Designing a minibinder against a Delftia YpsA SLOG family protein

The target is a YpsA SLOG family protein from Delftia, and the sequence used here may be just one domain of it.

Target sequence: MALTLLEHSSSGYVGRTFANATSADLTLAFACDFTTAGEKLTARSAASRLVRLRLQEDADPAESAACVLRAKGVRPLQSVNIAGNGLYTLVQYGWTQARINQWVYDVLKLVHHTADLRAVRSGGQTGVDLAGLVAGCALGLPTTGLFPRGFRQRDAEGTDISRRAEDLRTEITGWVNALRR

The site is a mostly helical surface with loops at its edges, combining small and hydrophobic side chains with histidines and charged residues. The binder is a 75-residue helical minibinder that starts without a reliably modelled position on the target.

Starting binder: MSEQDRELIRELRRLYARKYGPKLDADRLERNLAATVKVNRLLYADDPDFTFEELRRLMLANAERIAGTAIRASQ

Structure prediction before any mutation:
């Protein structure tokens, strides 16, 4: 598994958000709510290299994949940063981590099969960021999670927690195995 | 979906079957290939030079690359 888990020097979310956005060719932001502080920070960090992809029931992953491919041109699309709502926001819209994982995977699979992605990265937050790491691993791509120091996440209840790298690898492996491929 | 598209999907299925071996879920692969055809047509919808021959060329080239990678990394 080509998963690299790294810590930013800061334990806050701002530094690693900027670092992730500037380390990829394009940032894909998946969200039900684009008005959160986190999504506004992502938009500032990614600037013109941002594609917003709304999480909707009954949406077609092919439409989202086409938006991604059109935004960067047809070839080559080398690396993507995955950003978006955390689980603490998404649960209010009826999205589980498993459902988020499957959606992001379905979109990235289509992007990869059309334009041959080379790498995936994310900030490691619950929800969309984690789904990005799951998708990158499931596609067999070099995958990097650059987390705040302490491998900080915010859980579904909005509580900040620190994780251990080995526990994150176990969780991500479990989610990869649960995907419908 | 046109008959040309269906023929292309069958050709791609044979290529992926050769590369993936016994772990291939044929129904899932067919759905994924149909979705990939849709993505390419959406992507090039405004290009008057994008023909079925170009679609076929692109998807076969990608299939050859991806099949090797997919075998190493996923089921």
């Amino acid at each position: 598994m080509a998963l690299t888990l790294l810590e930013h020097s800061s334990s806050g979310y701002v530094g690693r958000t900027f670092a992730n956005a500037t380390s990829a060719d394009l940032t894909l932001a998946f969200a039900c709510d684009f008005t959160t502080a986190g999504e506004k920070l992502t938009a500032r960090s990614a600037a013109s290299r941002l594609v917003r992809l709304r999480l909707q029931e009954d949406a077609d992953p092919a439409e989202s994949a086409a938006c991604v491919l059109r935004a960067k041109g047809v070839r080559p699309l080398q690396s993507v940063n995955i950003a978006g709502n955390g689980l603490y926001t998404l649960v209010q819209y009826g999205w589980t981590q498993a459902r988020i994982n499957q959606w992001v995977y379905d979109v990235l699979k289509l992007v990869h099969h059309t334009a041959d992605l080379r790498a995936v990265r994310s900030g490691g937050q619950t929800g969309v960021d984690l789904a990005g790491l799951v998708a990158g691993c499931a596609l067999g791509l070099p995958t990097t999670g650059l987390f705040p120091r302490g491998f900080r996440q915010r859980d579904a209840e909005g509580t900040d927690i620190s994780r251990r790298a080995e526990d994150l690898r176990t969780e991500i492996t479990g989610w990869v195995n649960a995907l419908r491929r | 979906m046109s008959e040309q598209d269906r023929e292309l999907i069958r050709e791609l299925r044979r290529l992926y079957a050769r590369k993936y071996g016994p772990k291939l879920d044929a129904d899932r692969l067919e759905r994924n290939l149909a979705a990939t055809v849709k993505v390419n047509r959406l992507l090039y919808a405004d290009d008057p030079d994008f023909t079925f021959e170009e679609l076929r060329r692109l998807m076969l080239a990608n299939a050859e690359r991806i099949a090797g990678t997919a075998i190493r990394a996923s089921q």

All structures and binding outcomes here are computed predictions, not measurements. Each variant is built on, and compared with, the best design up to that point, which I call the parent sequence.

1. With glutamate in place of Asn62, in helix 3, the binder is predicted to bind more loosely than the parent sequence. The change swaps a neutral amide for a longer, negatively charged side chain. Neither version docks convincingly, so no contact explains the drop. Asn62 stays.

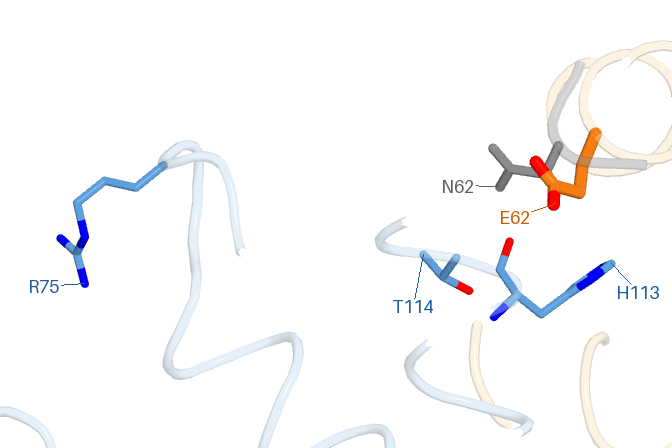
Glutamate in place of binder Asn62 near target Arg75, His113 and Thr114, with the old side chain gray, the new one orange and target residues blue. The close-ups each come from a single predicted structure, whose polar contacts are dashed; some don't hold up in repeat predictions, and the text doesn't count them.

2. Following three changes in helix 2, lysine in place of Arg28, threonine in place of Ala35 and phenylalanine in place of Tyr44, predicted binding is reduced. These keep a positive charge, add a branched side chain and remove a hydroxyl, respectively. With the placement still uncertain, none can be singled out, and all are dropped.

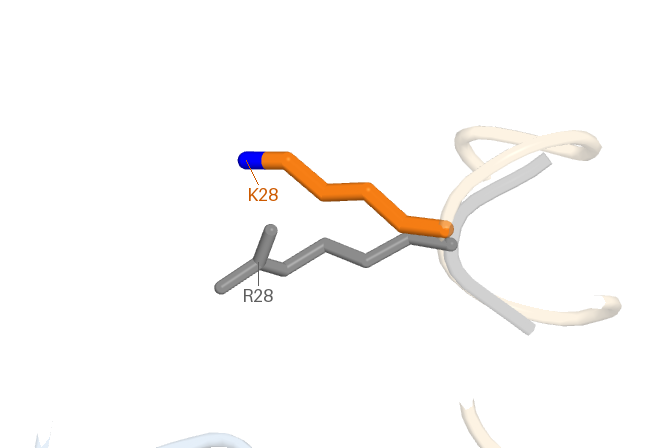
Lysine in place of binder Arg28, with the old binder overlaid on the new pose and no target residue close enough to draw.

3. Lysine in place of Val39, in helix 2, is a predicted step back from the parent sequence. A compact hydrophobic residue becomes long and charged, which would be costly if it had to be buried. That is only a guess, since neither model has a trustworthy interface. Val39 stays.

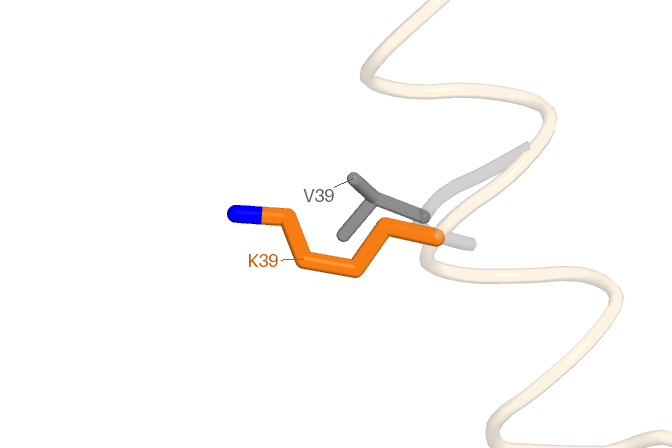
Lysine in place of binder Val39, with the old binder overlaid on the new pose and no target residue in range.

4. With isoleucine in place of Ala73, near the end of helix 3, modelled binding is about on par with the parent sequence. The extra hydrophobic bulk does not help the binder settle on a site, and the change is not kept.

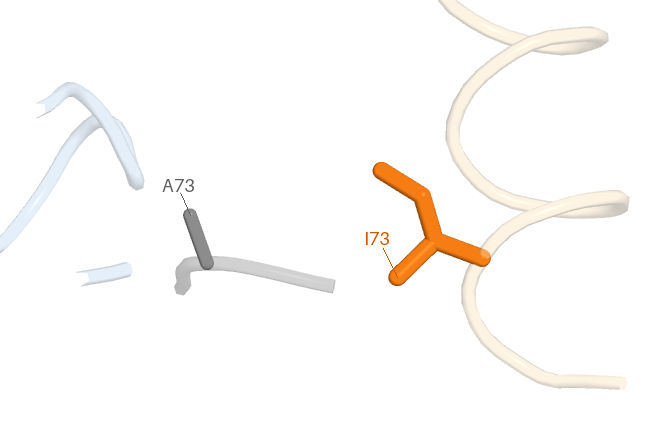
Isoleucine in place of binder Ala73, with the old binder overlaid on the new pose and no target residue near enough to show.

5. With alanine in place of Ile66, in helix 3, the design is expected to be a better binder. It now takes up a defined position, with helix 2 against the target, yet binder Ala66 makes no consistent contact itself. The smaller residue may let the helices settle differently in this sequence, but the contacts do not show why. This becomes the parent sequence.

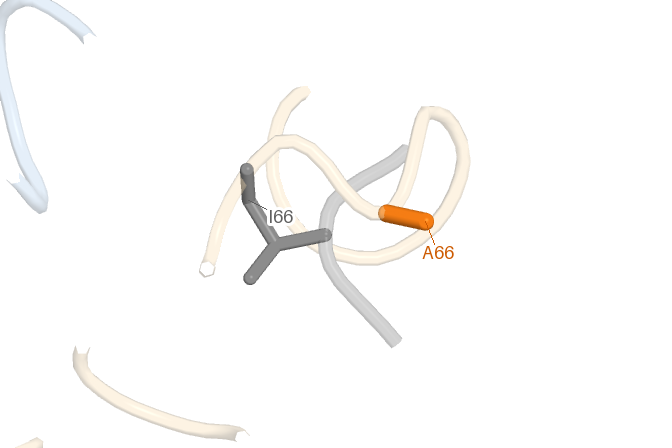
Alanine in place of binder Ile66, with the old binder overlaid on the new pose and no target residue within drawing range.

6. Introducing leucine in place of Ala35, in helix 2, severely impairs predicted binding. The alanine rests against target Leu110, and with leucine the binder no longer docks reliably. My inference is that the surfaces come too close here to admit much more than a methyl group. Ala35 stays.

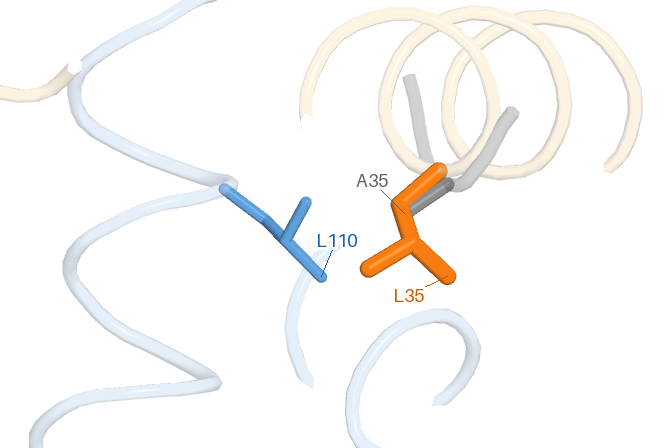
Leucine in place of binder Ala35, shown with target Leu110.

7. With aspartate in place of Asn32 and arginine in place of Leu42 in helix 2, plus aspartate in place of Asn62 in helix 3, binding is predicted to be far looser. In the parent sequence, Asn32 hydrogen-bonds to target Lys109, and Asn62 has no stable partner. Leu42 lies against target Ala62, Glu63 and Ala66, and its backbone hydrogen-bonds to target Arg70. The variant loses any dependable placement. Putting a long, charged residue on that alanine-rich patch is a plausible cause, but it is not tested alone. All three changes are discarded.

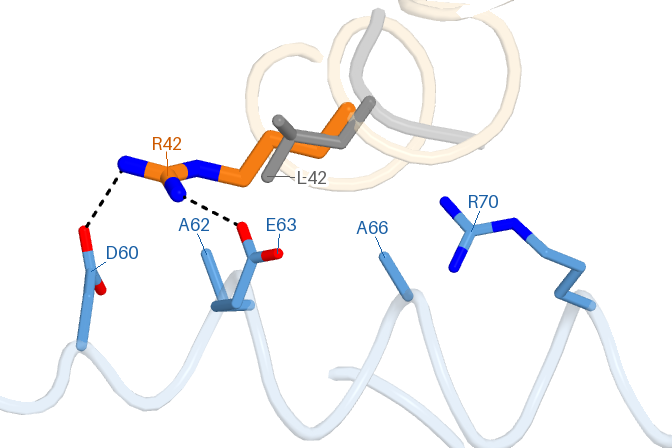
Arginine in place of binder Leu42, with target Asp60, Ala62, Glu63, Ala66 and Arg70.

8. Following a change to phenylalanine in place of Asn62, in helix 3, predicted binding is greatly enhanced. Where the asparagine had no lasting contact, the ring sits against target His113 and Thr114. Binder Asn40 gains a hydrogen bond to Thr114, and binder Arg65 bonds to the backbone of target His112 and His113. Binder Leu42 gives up its backbone bond to target Arg70, and binder Ile71 leaves His113. The broad nonpolar ring probably seats helix 3 so that nearby polar groups can reach their partners. This is the new parent sequence.

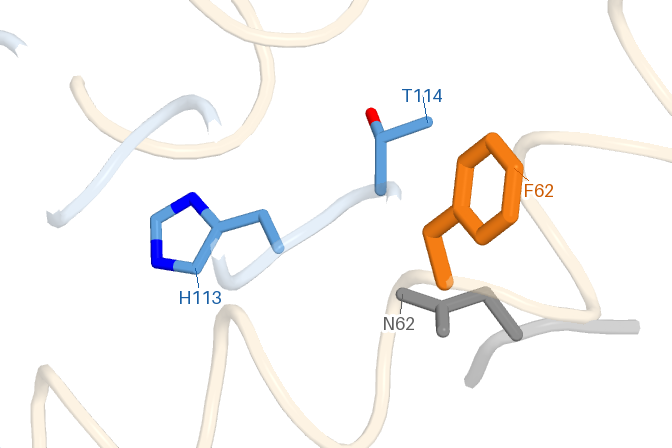
Phenylalanine in place of binder Asn62, with target His113 and Thr114.

9. Lysine in place of Arg31 and isoleucine in place of Leu42 in helix 2, with valine in place of Thr69 in helix 3, give a large predicted regression. Arg31 only grazes target Arg181, and the lysine finds no regular partner. Ile42 covers the same residues as the leucine. Val69 touches target Lys109 and Leu139 but lacks the hydroxyl with which threonine bonds to target His113. Binder Asn32 comes to rest on Lys109, while binder Asn40 loses its bond to target Thr114. The missing hydrogen bonds may be the cost, though the changes cannot be separated. None is kept.

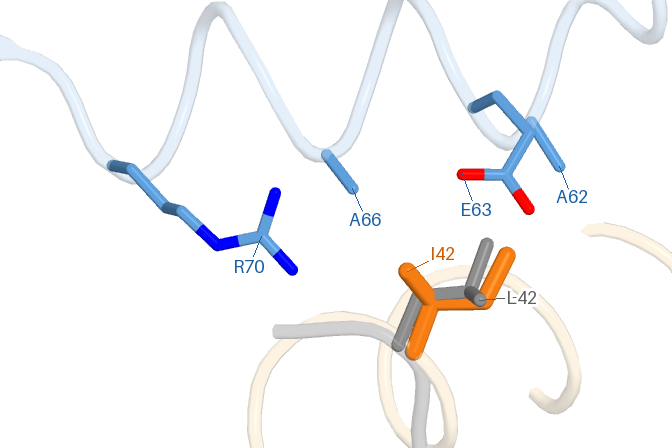
Isoleucine in place of binder Leu42, with target Ala62, Glu63, Ala66 and Arg70.

10. With alanine in place of Arg28, in helix 2, computed binding is roughly equal to that of the parent sequence. The arginine lies along target Arg181 and hydrogen-bonds to its backbone, whereas alanine hardly reaches it. That contact seems to be worth little, perhaps because it also brings positive charges together. Arg28 is retained.

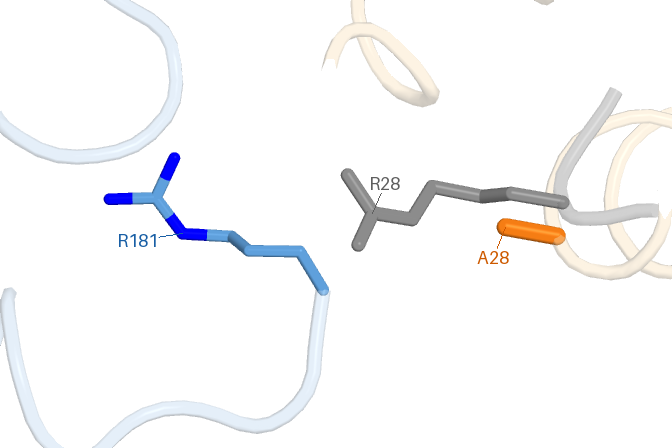
Alanine in place of binder Arg28, with target Arg181.

11. With asparagine in place of Arg65, in helix 3, the design is expected to be a much poorer binder. The arginine hydrogen-bonds to the backbone of target His112, His113 and Thr114, lies against His113 and Asp116, and forms a salt bridge with Asp116. Asparagine, short and neutral, keeps none of this. Binder Thr36 and Phe62 also lose hold of His113, and binder Leu42 leaves target Ala66. This suggests the arginine anchors the wider interface, and it stays.

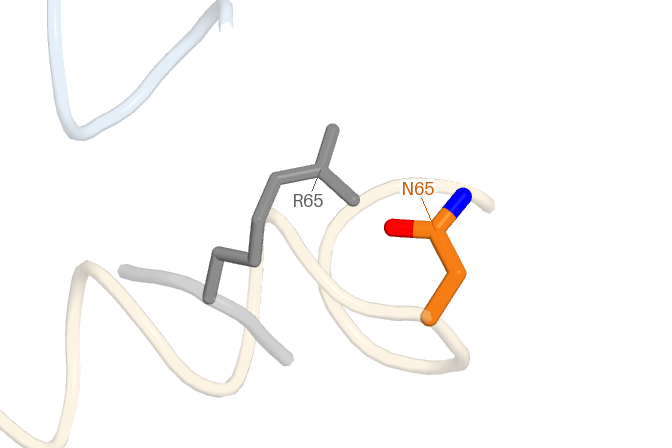
Asparagine in place of binder Arg65, with the old binder overlaid on the new pose and no target residue close enough to appear.

12. Introducing glutamine in place of Phe62, in helix 3, sharply impairs modelled binding. Glutamine only brushes target His113 and Thr114, which the ring covers. The hydrogen bonds from binder Thr36 and Asn40 to those residues disappear, as does the contact of binder Val39 with target Ala65. Asparagine, glutamate and glutamine have all fared poorly here, so the position appears to need a broad nonpolar face. Phe62 stays.

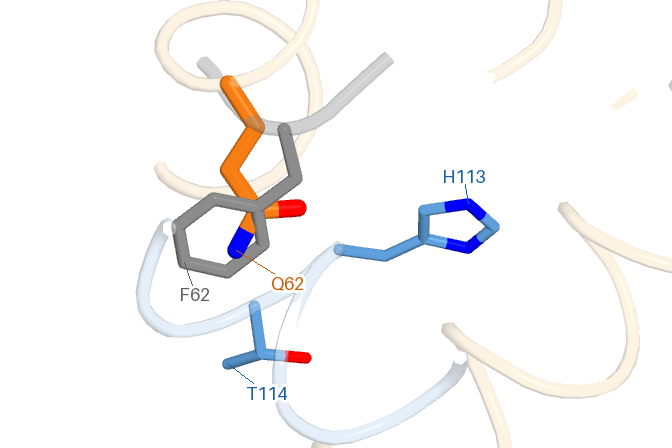
Glutamine in place of binder Phe62, with target His113 and Thr114.

13. With glutamate in place of Arg31 and methionine in place of Val39 in helix 2, plus glutamine in place of Ala66 in helix 3, predicted binding is looser than in the parent sequence. Glu31 forms a salt bridge with target Arg180. Met39 keeps the valine's contacts with target Ala62, Ala65 and Leu110 and adds Ala66 and Leu69. Gln66 trades the alanine's contact with target His113 for hydrogen bonds to target Lys109 and the Arg181 backbone. Binder Arg28 shifts to pair with target Asp106, close to the like charge of Lys109, and binder Asn32 and Thr36 both lose His113. The new contacts apparently do not make up for the disturbance, and the set is dropped.

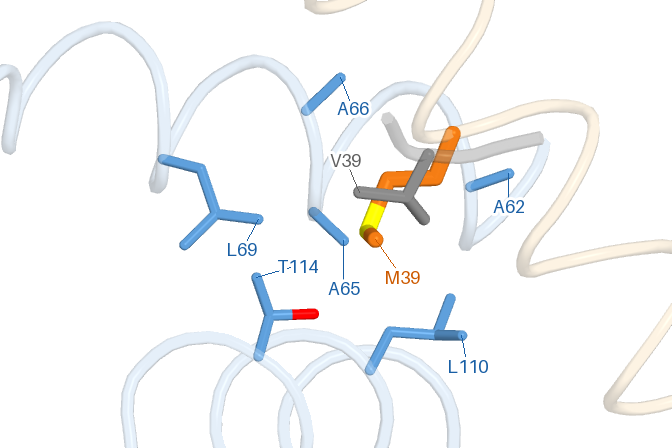
Methionine in place of binder Val39, with target Ala62, Ala65, Ala66, Leu69, Leu110 and Thr114.

14. Following a change to lysine in place of Arg65, in helix 3, predicted binding is greatly reduced. Lysine keeps the salt bridge with target Asp116 and touches His112 and His113, but makes none of the arginine's backbone hydrogen bonds. Binder Thr36 and Asn40 lose their bonds too, although binder Leu42 regains its backbone bond to target Arg70. Charge alone seems insufficient: arginine's flat guanidinium group can donate to several carbonyls at the end of the target helix at once. Arg65 stays.

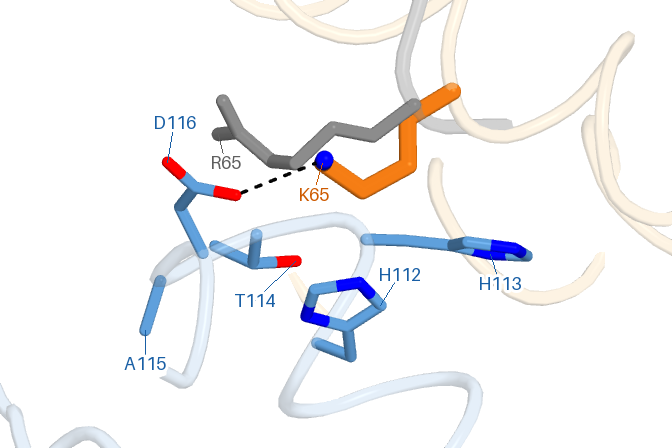
Lysine in place of binder Arg65, with target His112, His113, Thr114, Ala115 and Asp116.

15. Glutamate in place of Arg18 in helix 1, aspartate in place of Asn32 in helix 2 and isoleucine in place of Ala66 in helix 3 give a predicted improvement. Neither residue at position 18 engages the target consistently. Asp32 turns a hydrogen bond with target Lys109 into a salt bridge and still touches target His113, as does Ile66. Binder Thr69 gains packing against His113 and binder Arg72 against target Leu139. Meanwhile Phe62 and Arg65 stop packing against His113, and Arg65 gains contact with target His112 but loses its bond to the Thr114 backbone.

The salt bridge is an appealing explanation, but no change is isolated. Context evidently matters, since Asp32 was part of the losing set in variant 7, and removing Ile66 helped before Phe62 was present. All three changes go into the parent sequence.

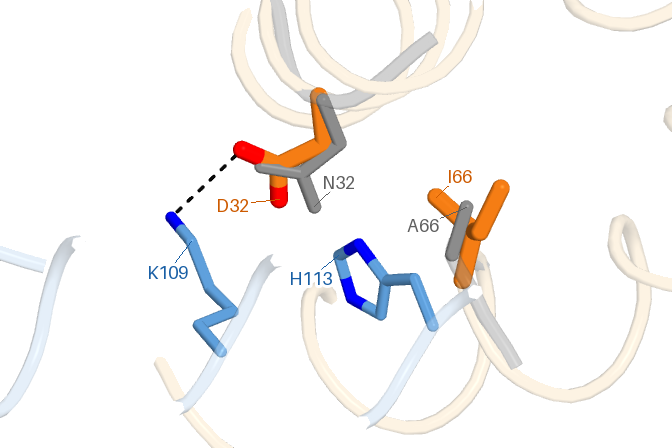
Aspartate in place of binder Asn32 and isoleucine in place of binder Ala66, with target Lys109 and His113.

16. With arginine in place of both Thr36 and Lys38 in helix 2, and threonine in place of Arg65 in helix 3, modelled binding is far worse than that of the parent sequence. Arg36 bonds to target Thr114 instead of His113, and Arg38 preserves the salt bridge with target Asp60 but leaves Ala62. Thr65 holds none of the arginine's contacts. Binder Asn40 loses its bond to Thr114, and binder Arg28 moves near the positive charges of target Lys109 and Arg181. Given variants 11 and 14, losing Arg65 is the likeliest cause, though the other changes may contribute. None is kept.

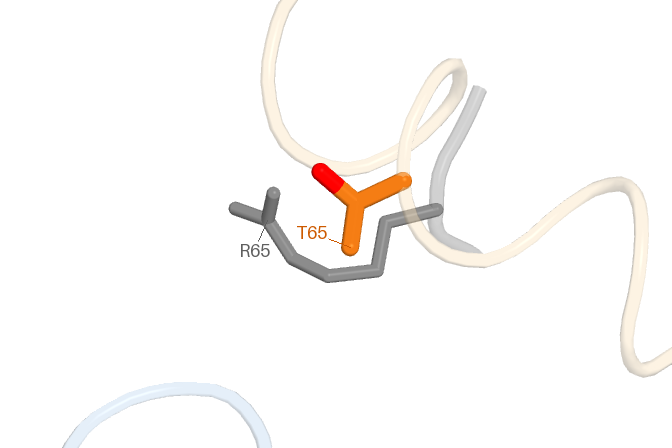
Threonine in place of binder Arg65, with the old binder overlaid on the new pose and no target residue near enough to draw.

The best design overall is variant 15. It differs from the start by Glu18, Asp32 and Phe62, with position 66 back to isoleucine. It has a confidently modelled interface and is predicted to bind far better than the starting binder.

Final binder: MSEQDRELIRELRRLYAEKYGPKLDADRLERDLAATVKVNRLLYADDPDFTFEELRRLMLAFAERIAGTAIRASQ

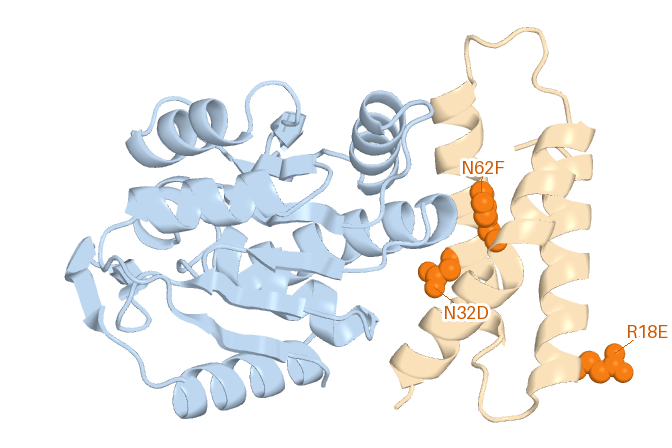
The whole final complex, with the target pale blue, the binder pale orange and the side chains that differ from the start as orange spheres.

For this target, the predictions favor a binder that grips the stretch from His112 to Asp116 with helix 3. The clearest requirements are phenylalanine at binder position 62, against target Thr114, and arginine at 65, bonding to the target backbone and pairing with Asp116. Small polar residues support them: binder Thr36 and Thr69 bond to target His113, and binder Asn40 to Thr114. None of those three is changed alone, but their bonds are often missing from the weaker variants.

Along helix 2, the predictions favor a small residue at binder position 35, facing target Leu110. The best model also has hydrophobic Val39, Leu42 and Leu43 over the target's Ala62 to Arg70 helix, flanked by binder Asp32 paired with target Lys109 and binder Lys38 with target Asp60, though their individual worth is less certain. Binder Arg28 looks dispensable. The changes to avoid are added bulk at 35, polar side chains at 62 and replacing the arginine at 65, even with lysine.